The target was a virulence factor domain-containing protein from Chloroflexota.

Target sequence: MTINIRIMYWKEIPLQVEGVEGSNRNSFTLDSRFQEAADAIAMFDGSYGSDAYLDGFQWKEHGTFEGDLDTVVNLKLKEINERMPENFVSILRDLIKKNKRNPSPGSIDYLWNENG

Starting nanobody, numbered sequentially along the chain: QVQLVETGGGLVQAGGSLRLSCAASGNNISDYIFGWFRQAPGKQRELVAAILNPEFTYYADSVKGRFTISRDNTKGSVYLQMNSLKPEDTAVYYCAARDLSRGITSDYYWGRGTQVTVSS

Predicted starting complex, target first:
């Protein structure tokens, strides 16, 4: 069966993975360190506690996969949870300090999706 | 489009509790993120709590452990349970919603607000 995967981000930080198969939808939250990172970055960039925090939430289409809905979603969760560097918040802070941050969904996916 | 109506505000003594309700009417509200904002006289409006789904909530540091946000998509309602209230929590509380189904748009819907007053 064909499964569409989309990822909920806060700006560039992934938070949840959702799989869609026809009318069936399953959404799962990444490890707590991802929301903690979003909150930390929001405090660092000044969006914490304001409209700007809510503005950061966006879905982004990730891709289409074949398989069982739960299996496909759980594999993607595991991939992101395990591959995102432990220090990715520090990487983001450095990008912000150097005025090189891209706050769009997907802009730091190379840290977990394209390790090679 | 969405309409939001807050209820449950009032006067309460410090240490007391209140439960705010936000009735959301409109199509496809399950695709919205909801938040409670508050604004005290002379202060900027601040985000107090937000809920995407039961597994993803946000709380301002000043209210963590005392306030709980929840939503019931079947009833179209969003709640803010406020415990251990302090005089500093006195403000007009606003329910707000953002439609996440529309990609990058920032369309916000706001209620008219409900007054919460905490006396010492």
């Amino acid at each position: 069966m064909t499964i569409n995967i989309r990822i909920m981000y806060w700006k560039e930080i992934p938070l949840q993975v959702e799989g869609v198969e026809g009318s069936n939808r399953n959404s799962f939250t990444l490890d707590s360190r991802f929301q903690e990172a979003a909150d930390a970055i929001a405090m660092f960039d000044g969006s914490y506690g304001s409209d700007a925090y809510l503005d950061g939430f966006q879905w982004k289409e990730h891709g289409t996969f074949e398989g069982d809905l739960d299996t496909v979603v759980n594999l993607k969760l595991k991939e992101i949870n395990e591959r995102m560097p432990e220090n990715f918040v520090s990487i983001l802070r450095d990008l912000i300090k150097k005025n090189k941050r891209n706050p769009s969904p997907g802009s730091i996916d190379y840290l977990w999706n394209e390790n090679g | 489009q969405v309409q939001l109506v807050e209820t449950g505000g009032g006067l309460v003594q410090a240490g007391g509790s209140l439960r705010l309700s936000c009735a959301a009417s409109g199509n496809n509200i399950s695709d919205y993120i909801f938040g409670w904002f508050r604004q005290a006289p002379g202060k900027q409006r601040e985000l107090v709590a937000a809920i995407l789904n039961p597994e993803f909530t946000y709380y301002a540091d000043s209210v963590k452990g005392r306030f709980t946000i929840s939503r019931d998509n079947t009833k179209g309602s969003v709640y803010l349970q406020m415990n251990s209230l302090k005089p500093e929590d006195t403000a007009v509380y606003y329910c707000a919603a953002r439609d996440l189904s529309r990609g990058i748009t920032s369309d916000y819907y706001w209620g008219r607000g409900t007054q919460v007053t905490v006396s010492s």

The structures described here, and every judgment about binding, were computed rather than measured.

With N53L+F56V in CDR2, the first candidate appeared in the predictions to bind far worse than the starting design, which remained the lead. Asn53 had hydrogen-bonded to the target's Gln16, whereas leucine could only rest against it. Phe56 had lain against the target's Leu15, Gln35 and Phe57, which the shorter valine hardly reached. The binder's Thr57 also lost its backbone hydrogen bond to target Gln35. Either substitution could have been responsible.

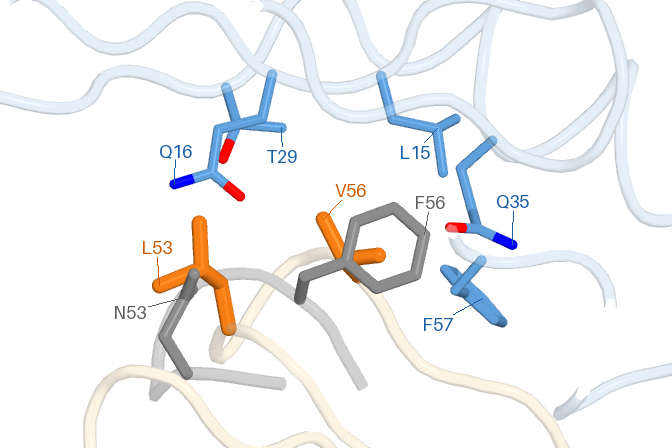
N53L+F56V near target Leu15, Gln16, Gln35 and Phe57, with old side chains in gray, new ones in orange and target residues in blue. Throughout, dashed lines are the polar contacts of just the one model drawn; the text counts only contacts that most of the models share.

Given G103P+I104A in CDR3, the binder was predicted to bind better, and this candidate became the current lead. Position 103 had no lasting target contact with either residue, and alanine at 104 touched the target's Gln58 as isoleucine had. Elsewhere, framework Arg45 gained a salt bridge to target Asp51. Proline may have stiffened the loop favorably, but the substitutions were not tested separately.

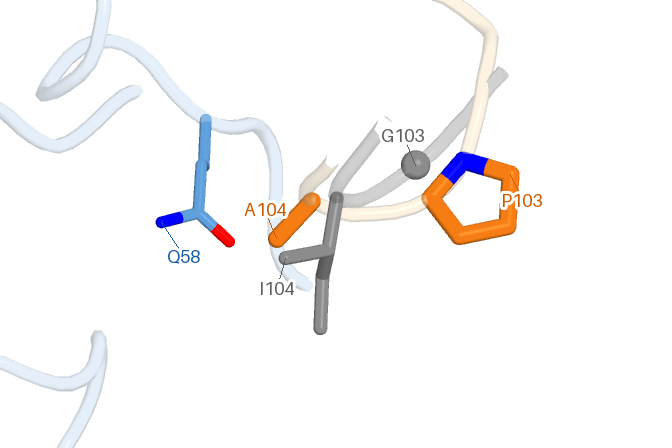
G103P+I104A beside target Gln58.

The R98K variant, altered in CDR3, showed poorer predicted binding and was set aside. Arg98 had hydrogen-bonded to the backbone of target Leu54 and Phe57. Lysine turned instead to target Asp55, forming a salt bridge and a backbone hydrogen bond, while several contacts elsewhere disappeared. Arginine's broad guanidinium group can span separate carbonyls, which probably suited this site better than lysine's compact amine.

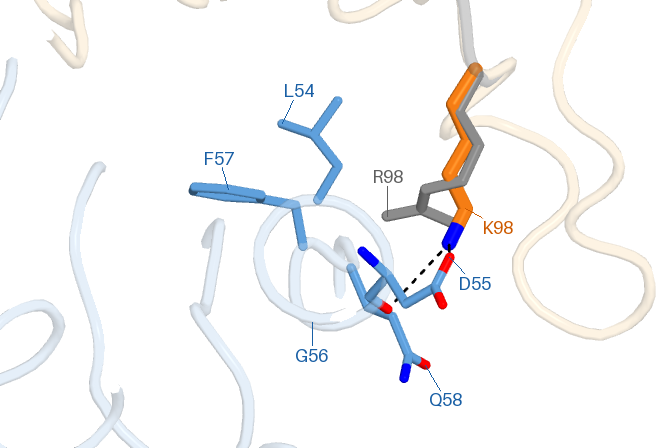
R98K beside target Leu54, Asp55 and Phe57.

With F56Y+Y58H in CDR2, the modelled binder outperformed the current lead and replaced it. Tyr56 kept the ring's contacts with target Leu15, Gln35 and Phe57 and added a hydrogen bond to target Tyr53. His58 still lay against the target's Tyr48 and Tyr53, but exchanged a hydrogen bond to the Gly49 backbone for one to target Asp39. Both rings thus seemed to find polar partners without sacrificing packing, although their individual shares were unknown.

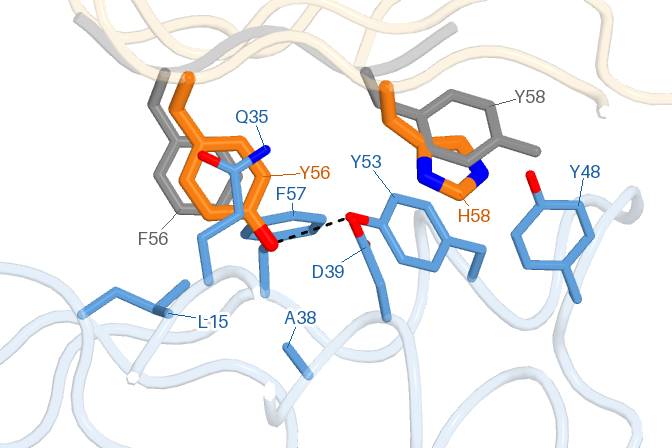
F56Y+Y58H among target Leu15, Gln35, Asp39, Tyr48, Tyr53 and Phe57.

When this new lead was given R98K, it was predicted to bind less well, so arginine stayed. Lysine again traded the hydrogen bonds to the backbone of target Leu54 and Phe57 for a salt bridge with target Asp55. Pairing opposite charges apparently did not make up for the lost backbone recognition.

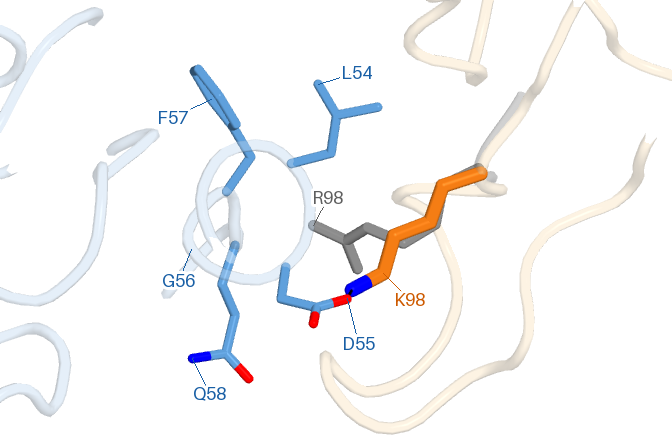
R98K near target Leu54, Asp55 and Phe57.

The L52F variant, in CDR2, showed weaker computed binding than the current lead and was dropped. Leu52 had nestled against the target's Met8 and Phe57. Phenylalanine retained Met8 and reached target Gln16 and Trp59, but lost Phe57. The rigid ring may have fitted this hydrophobic patch less closely than the branched leucine.

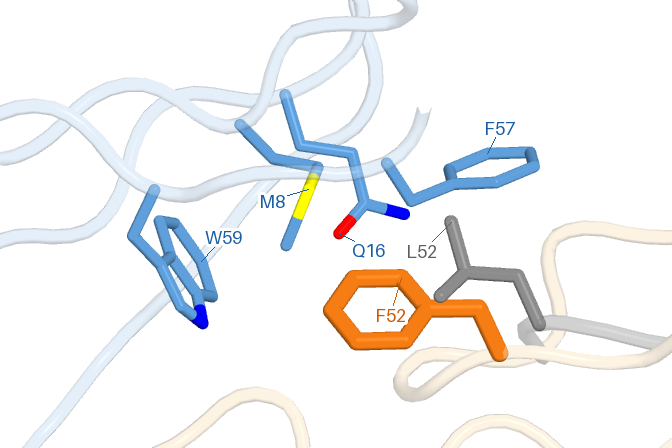
L52F among target Met8, Gln16, Phe57 and Trp59.

With G35N+L52V, in CDR1 and CDR2, the candidate fell far below the current lead in predicted binding and was discarded. Position 35 only grazed target Leu54 before and after, while Val52 kept target Phe57 but no longer reached Met8. Despite some new contacts, the framework lost the salt bridge from Arg45 to target Asp51 and the backbone hydrogen bond from Leu47 to target Gly49. This suggested a shifted binding position, which either substitution might have caused.

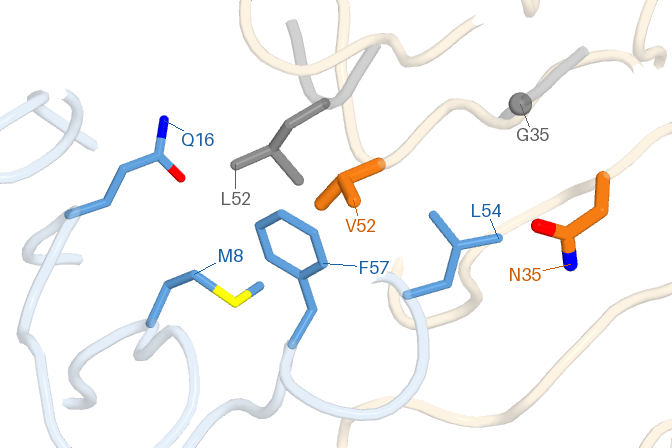
G35N+L52V near target Met8, Leu54 and Phe57.

Given Y108L in CDR3, the binder was expected to bind more tightly, and it became the current lead. Tyr108 had hydrogen-bonded to the target's Asp51 and Asp55 and leaned on Leu54 and Asp55. Leucine gave up those bonds and packed against Asp51 and Leu54, and framework Trp110 now touched target Asp51 too. A smaller aliphatic side chain probably sat more comfortably against this helix, outweighing the polar contacts lost.

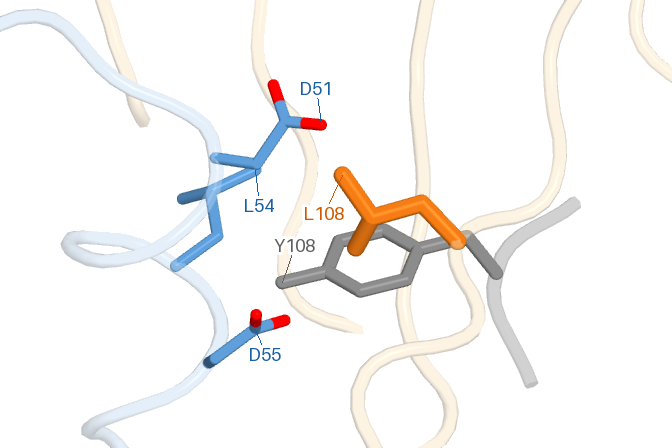
Y108L against target Asp51, Leu54 and Asp55.

The N53D+R98K variant showed poorer predicted binding and was not kept. Asp53 preserved the hydrogen bond to target Gln16. Lys98 bonded to the backbone of target Asp55 and Phe57 but missed Leu54. The binder's Glu55 and Tyr56 also lost their hydrogen bonds to target Thr29 and Tyr53, respectively. The result agreed with the earlier lysine candidates, though aspartate may have contributed.

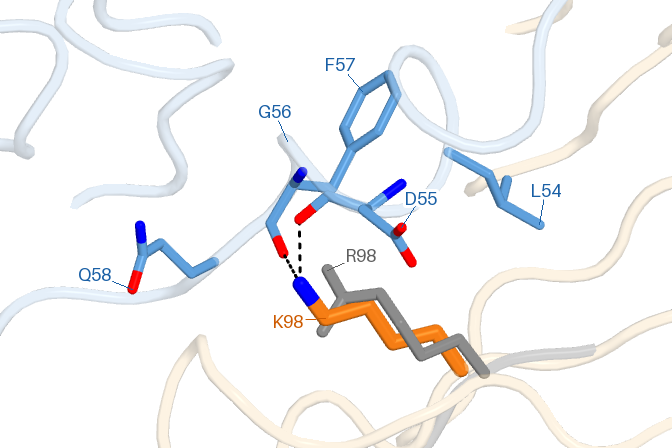
The R98K substitution of this pair, near target Leu54, Asp55 and Phe57.

With S30E+Y56F, in CDR1 and CDR2, the modelled binder underperformed the current lead, which stood. Neither residue at 30 engaged the target consistently. Phe56 kept the ring's packing and added target Gln16, but could not hydrogen-bond to target Tyr53. The binder's Tyr59 and Asp61 lost their bonds to target Tyr48, and its Glu55 lost that to target Thr29. The missing hydroxyl was a plausible cause, although an effect of Glu30 could not be excluded.

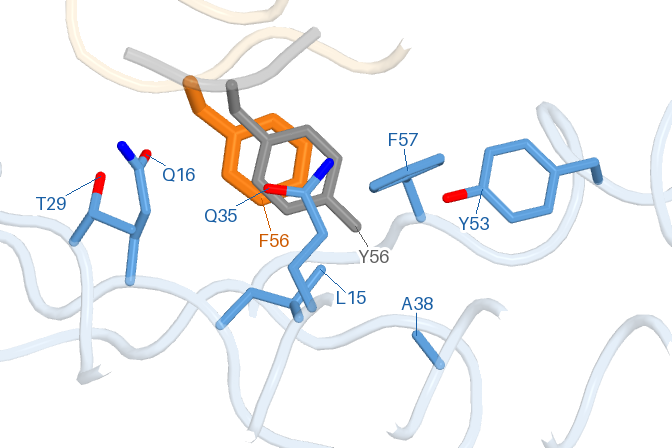
The Y56F substitution of this pair, among target Leu15, Gln16, Gln35, Tyr53 and Phe57.

Given N53D alone, the binder was predicted to bind worse, and asparagine was retained. Both side chains hydrogen-bonded to target Gln16, so the contacts did not explain the difference. An added negative charge may have been unwelcome on a target that is acidic overall.

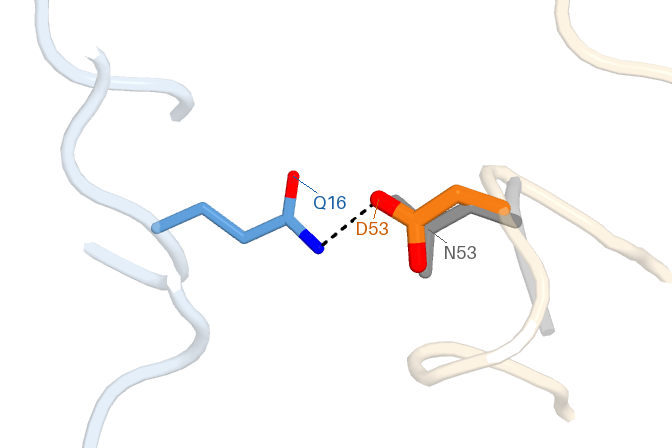
N53D beside target Gln16.

The N53D+E55R variant showed essentially unchanged predicted binding, leaving the current lead in place. Asp53 again bonded to target Gln16. At CDR2 position 55, glutamate's hydrogen bond to target Thr29 gave way to arginine's bonds with the side chain and backbone of target Ser27. Since N53D alone had been unfavorable, Arg55 seemed to compensate, through either these bonds or its positive charge.

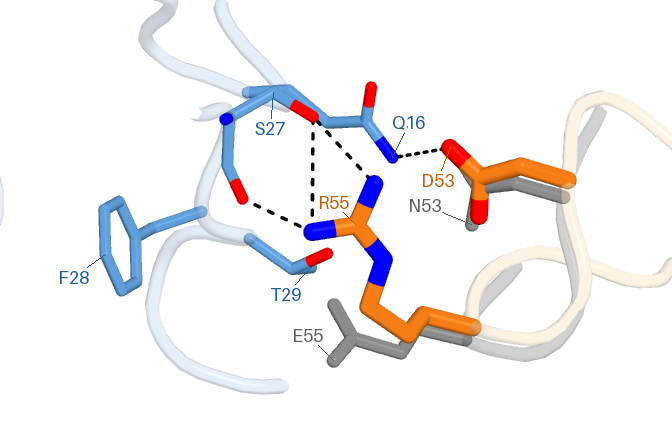
N53D+E55R near target Gln16, Ser27 and Thr29.

With Y56K+Y59H in CDR2, the candidate appeared far weaker than the current lead in the predictions and was abandoned. Tyr56 had provided ring packing and a hydrogen bond to target Tyr53, and Tyr59 a backbone hydrogen bond to target Tyr48. The new complex could not be modelled reliably, so its contacts were unknown. Lysine would be a poor substitute for a ring beside target Leu15 and Phe57, but its role was not isolated.

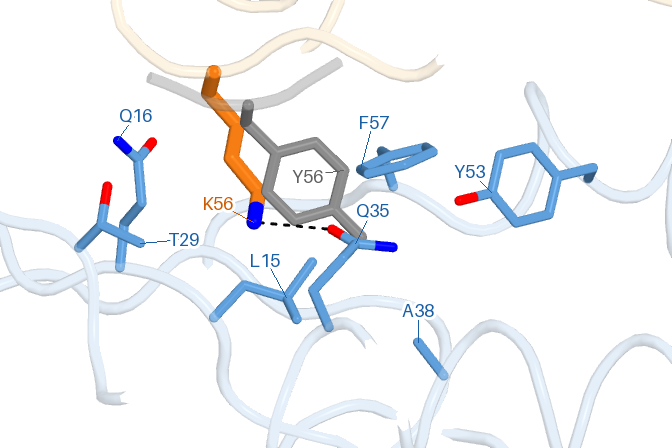
The Y56K substitution of this pair, with target Leu15, Gln35, Tyr53 and Phe57.

Given I33V+R102L, in CDR1 and CDR3, the binder was expected to bind about as well as before, and neither substitution was adopted. Valine touched target Leu54 and Phe57 just as isoleucine had, and position 102 remained without a stable partner. A new contact between the binder's Ala50 and target Tyr53 brought no evident benefit.

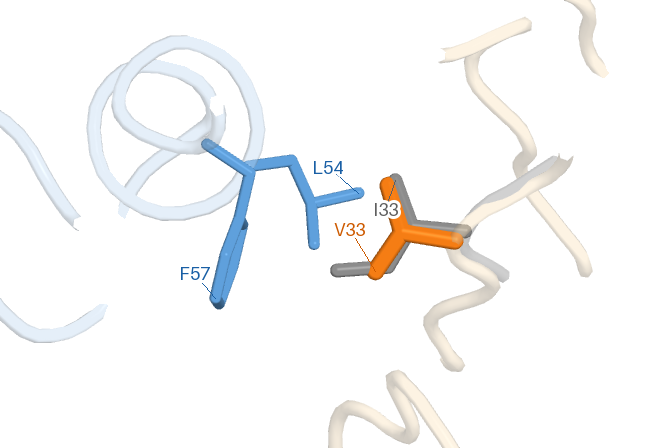
The I33V substitution of this pair, beside target Leu54 and Phe57.

The L108I variant showed much the same computed binding, so leucine stayed. Both isomers rested on the target's Asp51 and Leu54, suggesting that aliphatic character and size mattered more here than the position of the branch.

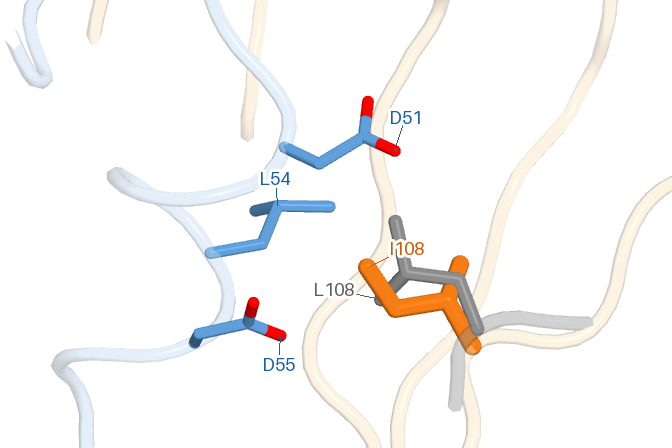
L108I near target Asp51, Leu54 and Asp55.

With A50E+Y56W in CDR2, predicted binding fell far short of the current lead, and the candidate was set aside. Ala50 had only brushed target Tyr53 and Leu54, while Tyr56 had both packed and hydrogen-bonded. No trustworthy arrangement of the new complex emerged. Glutamate may have forced a charge against a largely nonpolar surface, or tryptophan may have been too bulky for tyrosine's site.

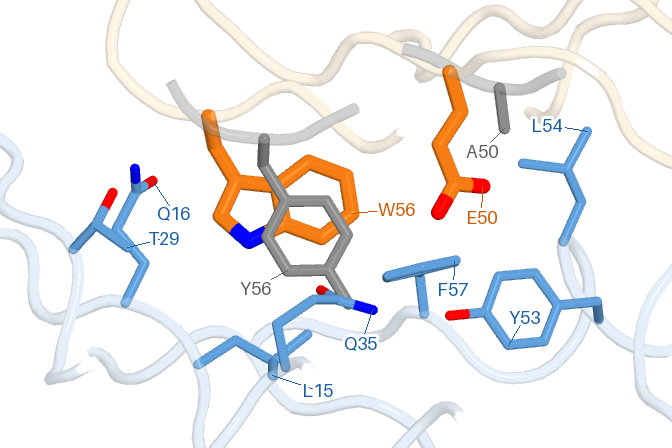
A50E+Y56W with target Leu15, Gln35, Tyr53, Leu54 and Phe57.

Given R102L alone, the binder was predicted to bind no differently, and the current lead was kept. Neither arginine nor leucine held a steady contact with the target, which probably explained the indifference to so large a chemical change.

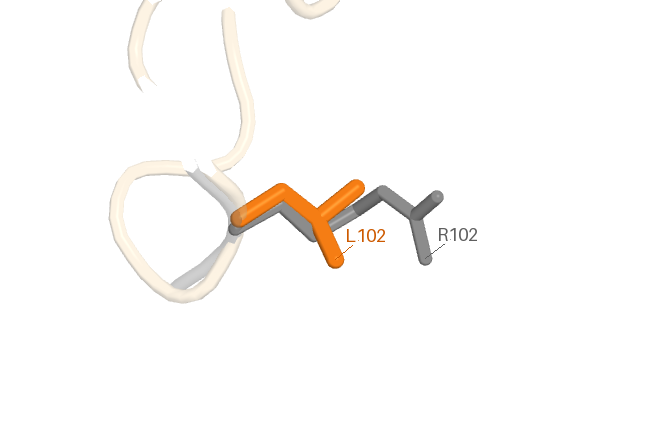
R102L, with no target residue close enough to be drawn.

The R98G variant showed poorer predicted binding and was not carried forward. Glycine lost arginine's hydrogen bonds to the backbone of target Leu54 and Phe57, along with its packing on Asp55. The binder's Leu100 gained a backbone hydrogen bond to target Trp59, but bonds to target Tyr48 and Tyr53 vanished. As with lysine, the result pointed to arginine as an anchor for the wider interface.

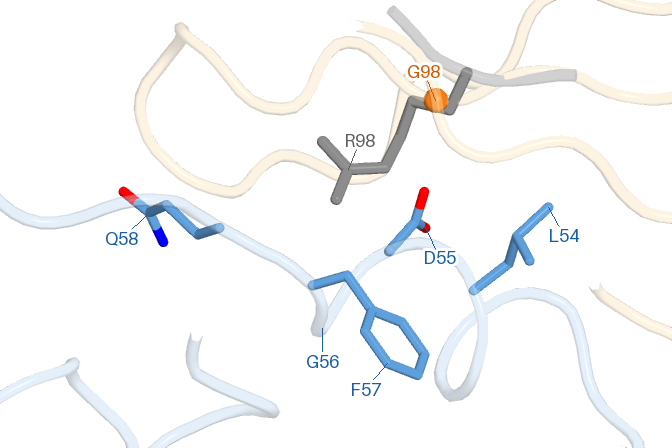
R98G near target Leu54, Asp55 and Phe57.

With I33V alone, the modelled binder roughly matched the current lead, which was retained. Valine kept contact with target Phe57 but this time lost Leu54. The extra carbon of isoleucine seemed to contribute little.

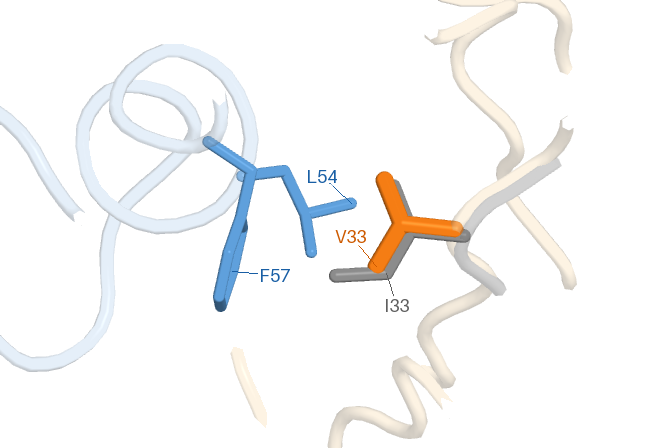
I33V beside target Leu54 and Phe57.

The best design overall therefore carried F56Y+Y58H+G103P+I104A+Y108L. It was predicted to bind far better than the starting nanobody, with a confidently modelled interface.

Final sequence: QVQLVETGGGLVQAGGSLRLSCAASGNNISDYIFGWFRQAPGKQRELVAAILNPEYTHYADSVKGRFTISRDNTKGSVYLQMNSLKPEDTAVYYCAARDLSRPATSDLYWGRGTQVTVSS

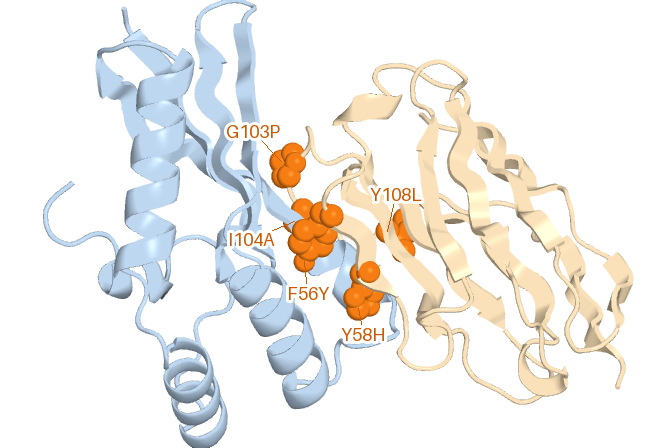
The final complex, with the target in pale blue, the binder in pale orange and side chains that differ from the start as orange spheres.

The predictions favored a binder that covered the target's Met8, Leu15, Tyr53, Leu54 and Phe57 with well-fitted nonpolar groups and met nearby polar atoms with hydrogen bonds. In CDR2, this meant leucine at 52, a neutral asparagine at 53 facing target Gln16, and the pairing of Tyr56 and His58, whose rings packed while bonding to target Tyr53 and Asp39. In CDR3, it meant arginine at 98 to hold the target backbone, leucine or isoleucine at 108, and Pro103 with Ala104. Framework Phe37, Arg45, Leu47, Asp61 and Trp110 completed the interface along the target's stretch from Tyr48 to Leu54. Binder position 33 accepted isoleucine or valine, and 102 accepted arginine or leucine.

The predictions argued against lysine or glycine at binder position 98, phenylalanine at 52, and uncompensated aspartate at 53. Valine, lysine and tryptophan at 56, valine at 52 and glutamate at 50 all appeared in candidates with much weaker predicted binding, but only alongside other substitutions, so they remained suspects rather than established causes.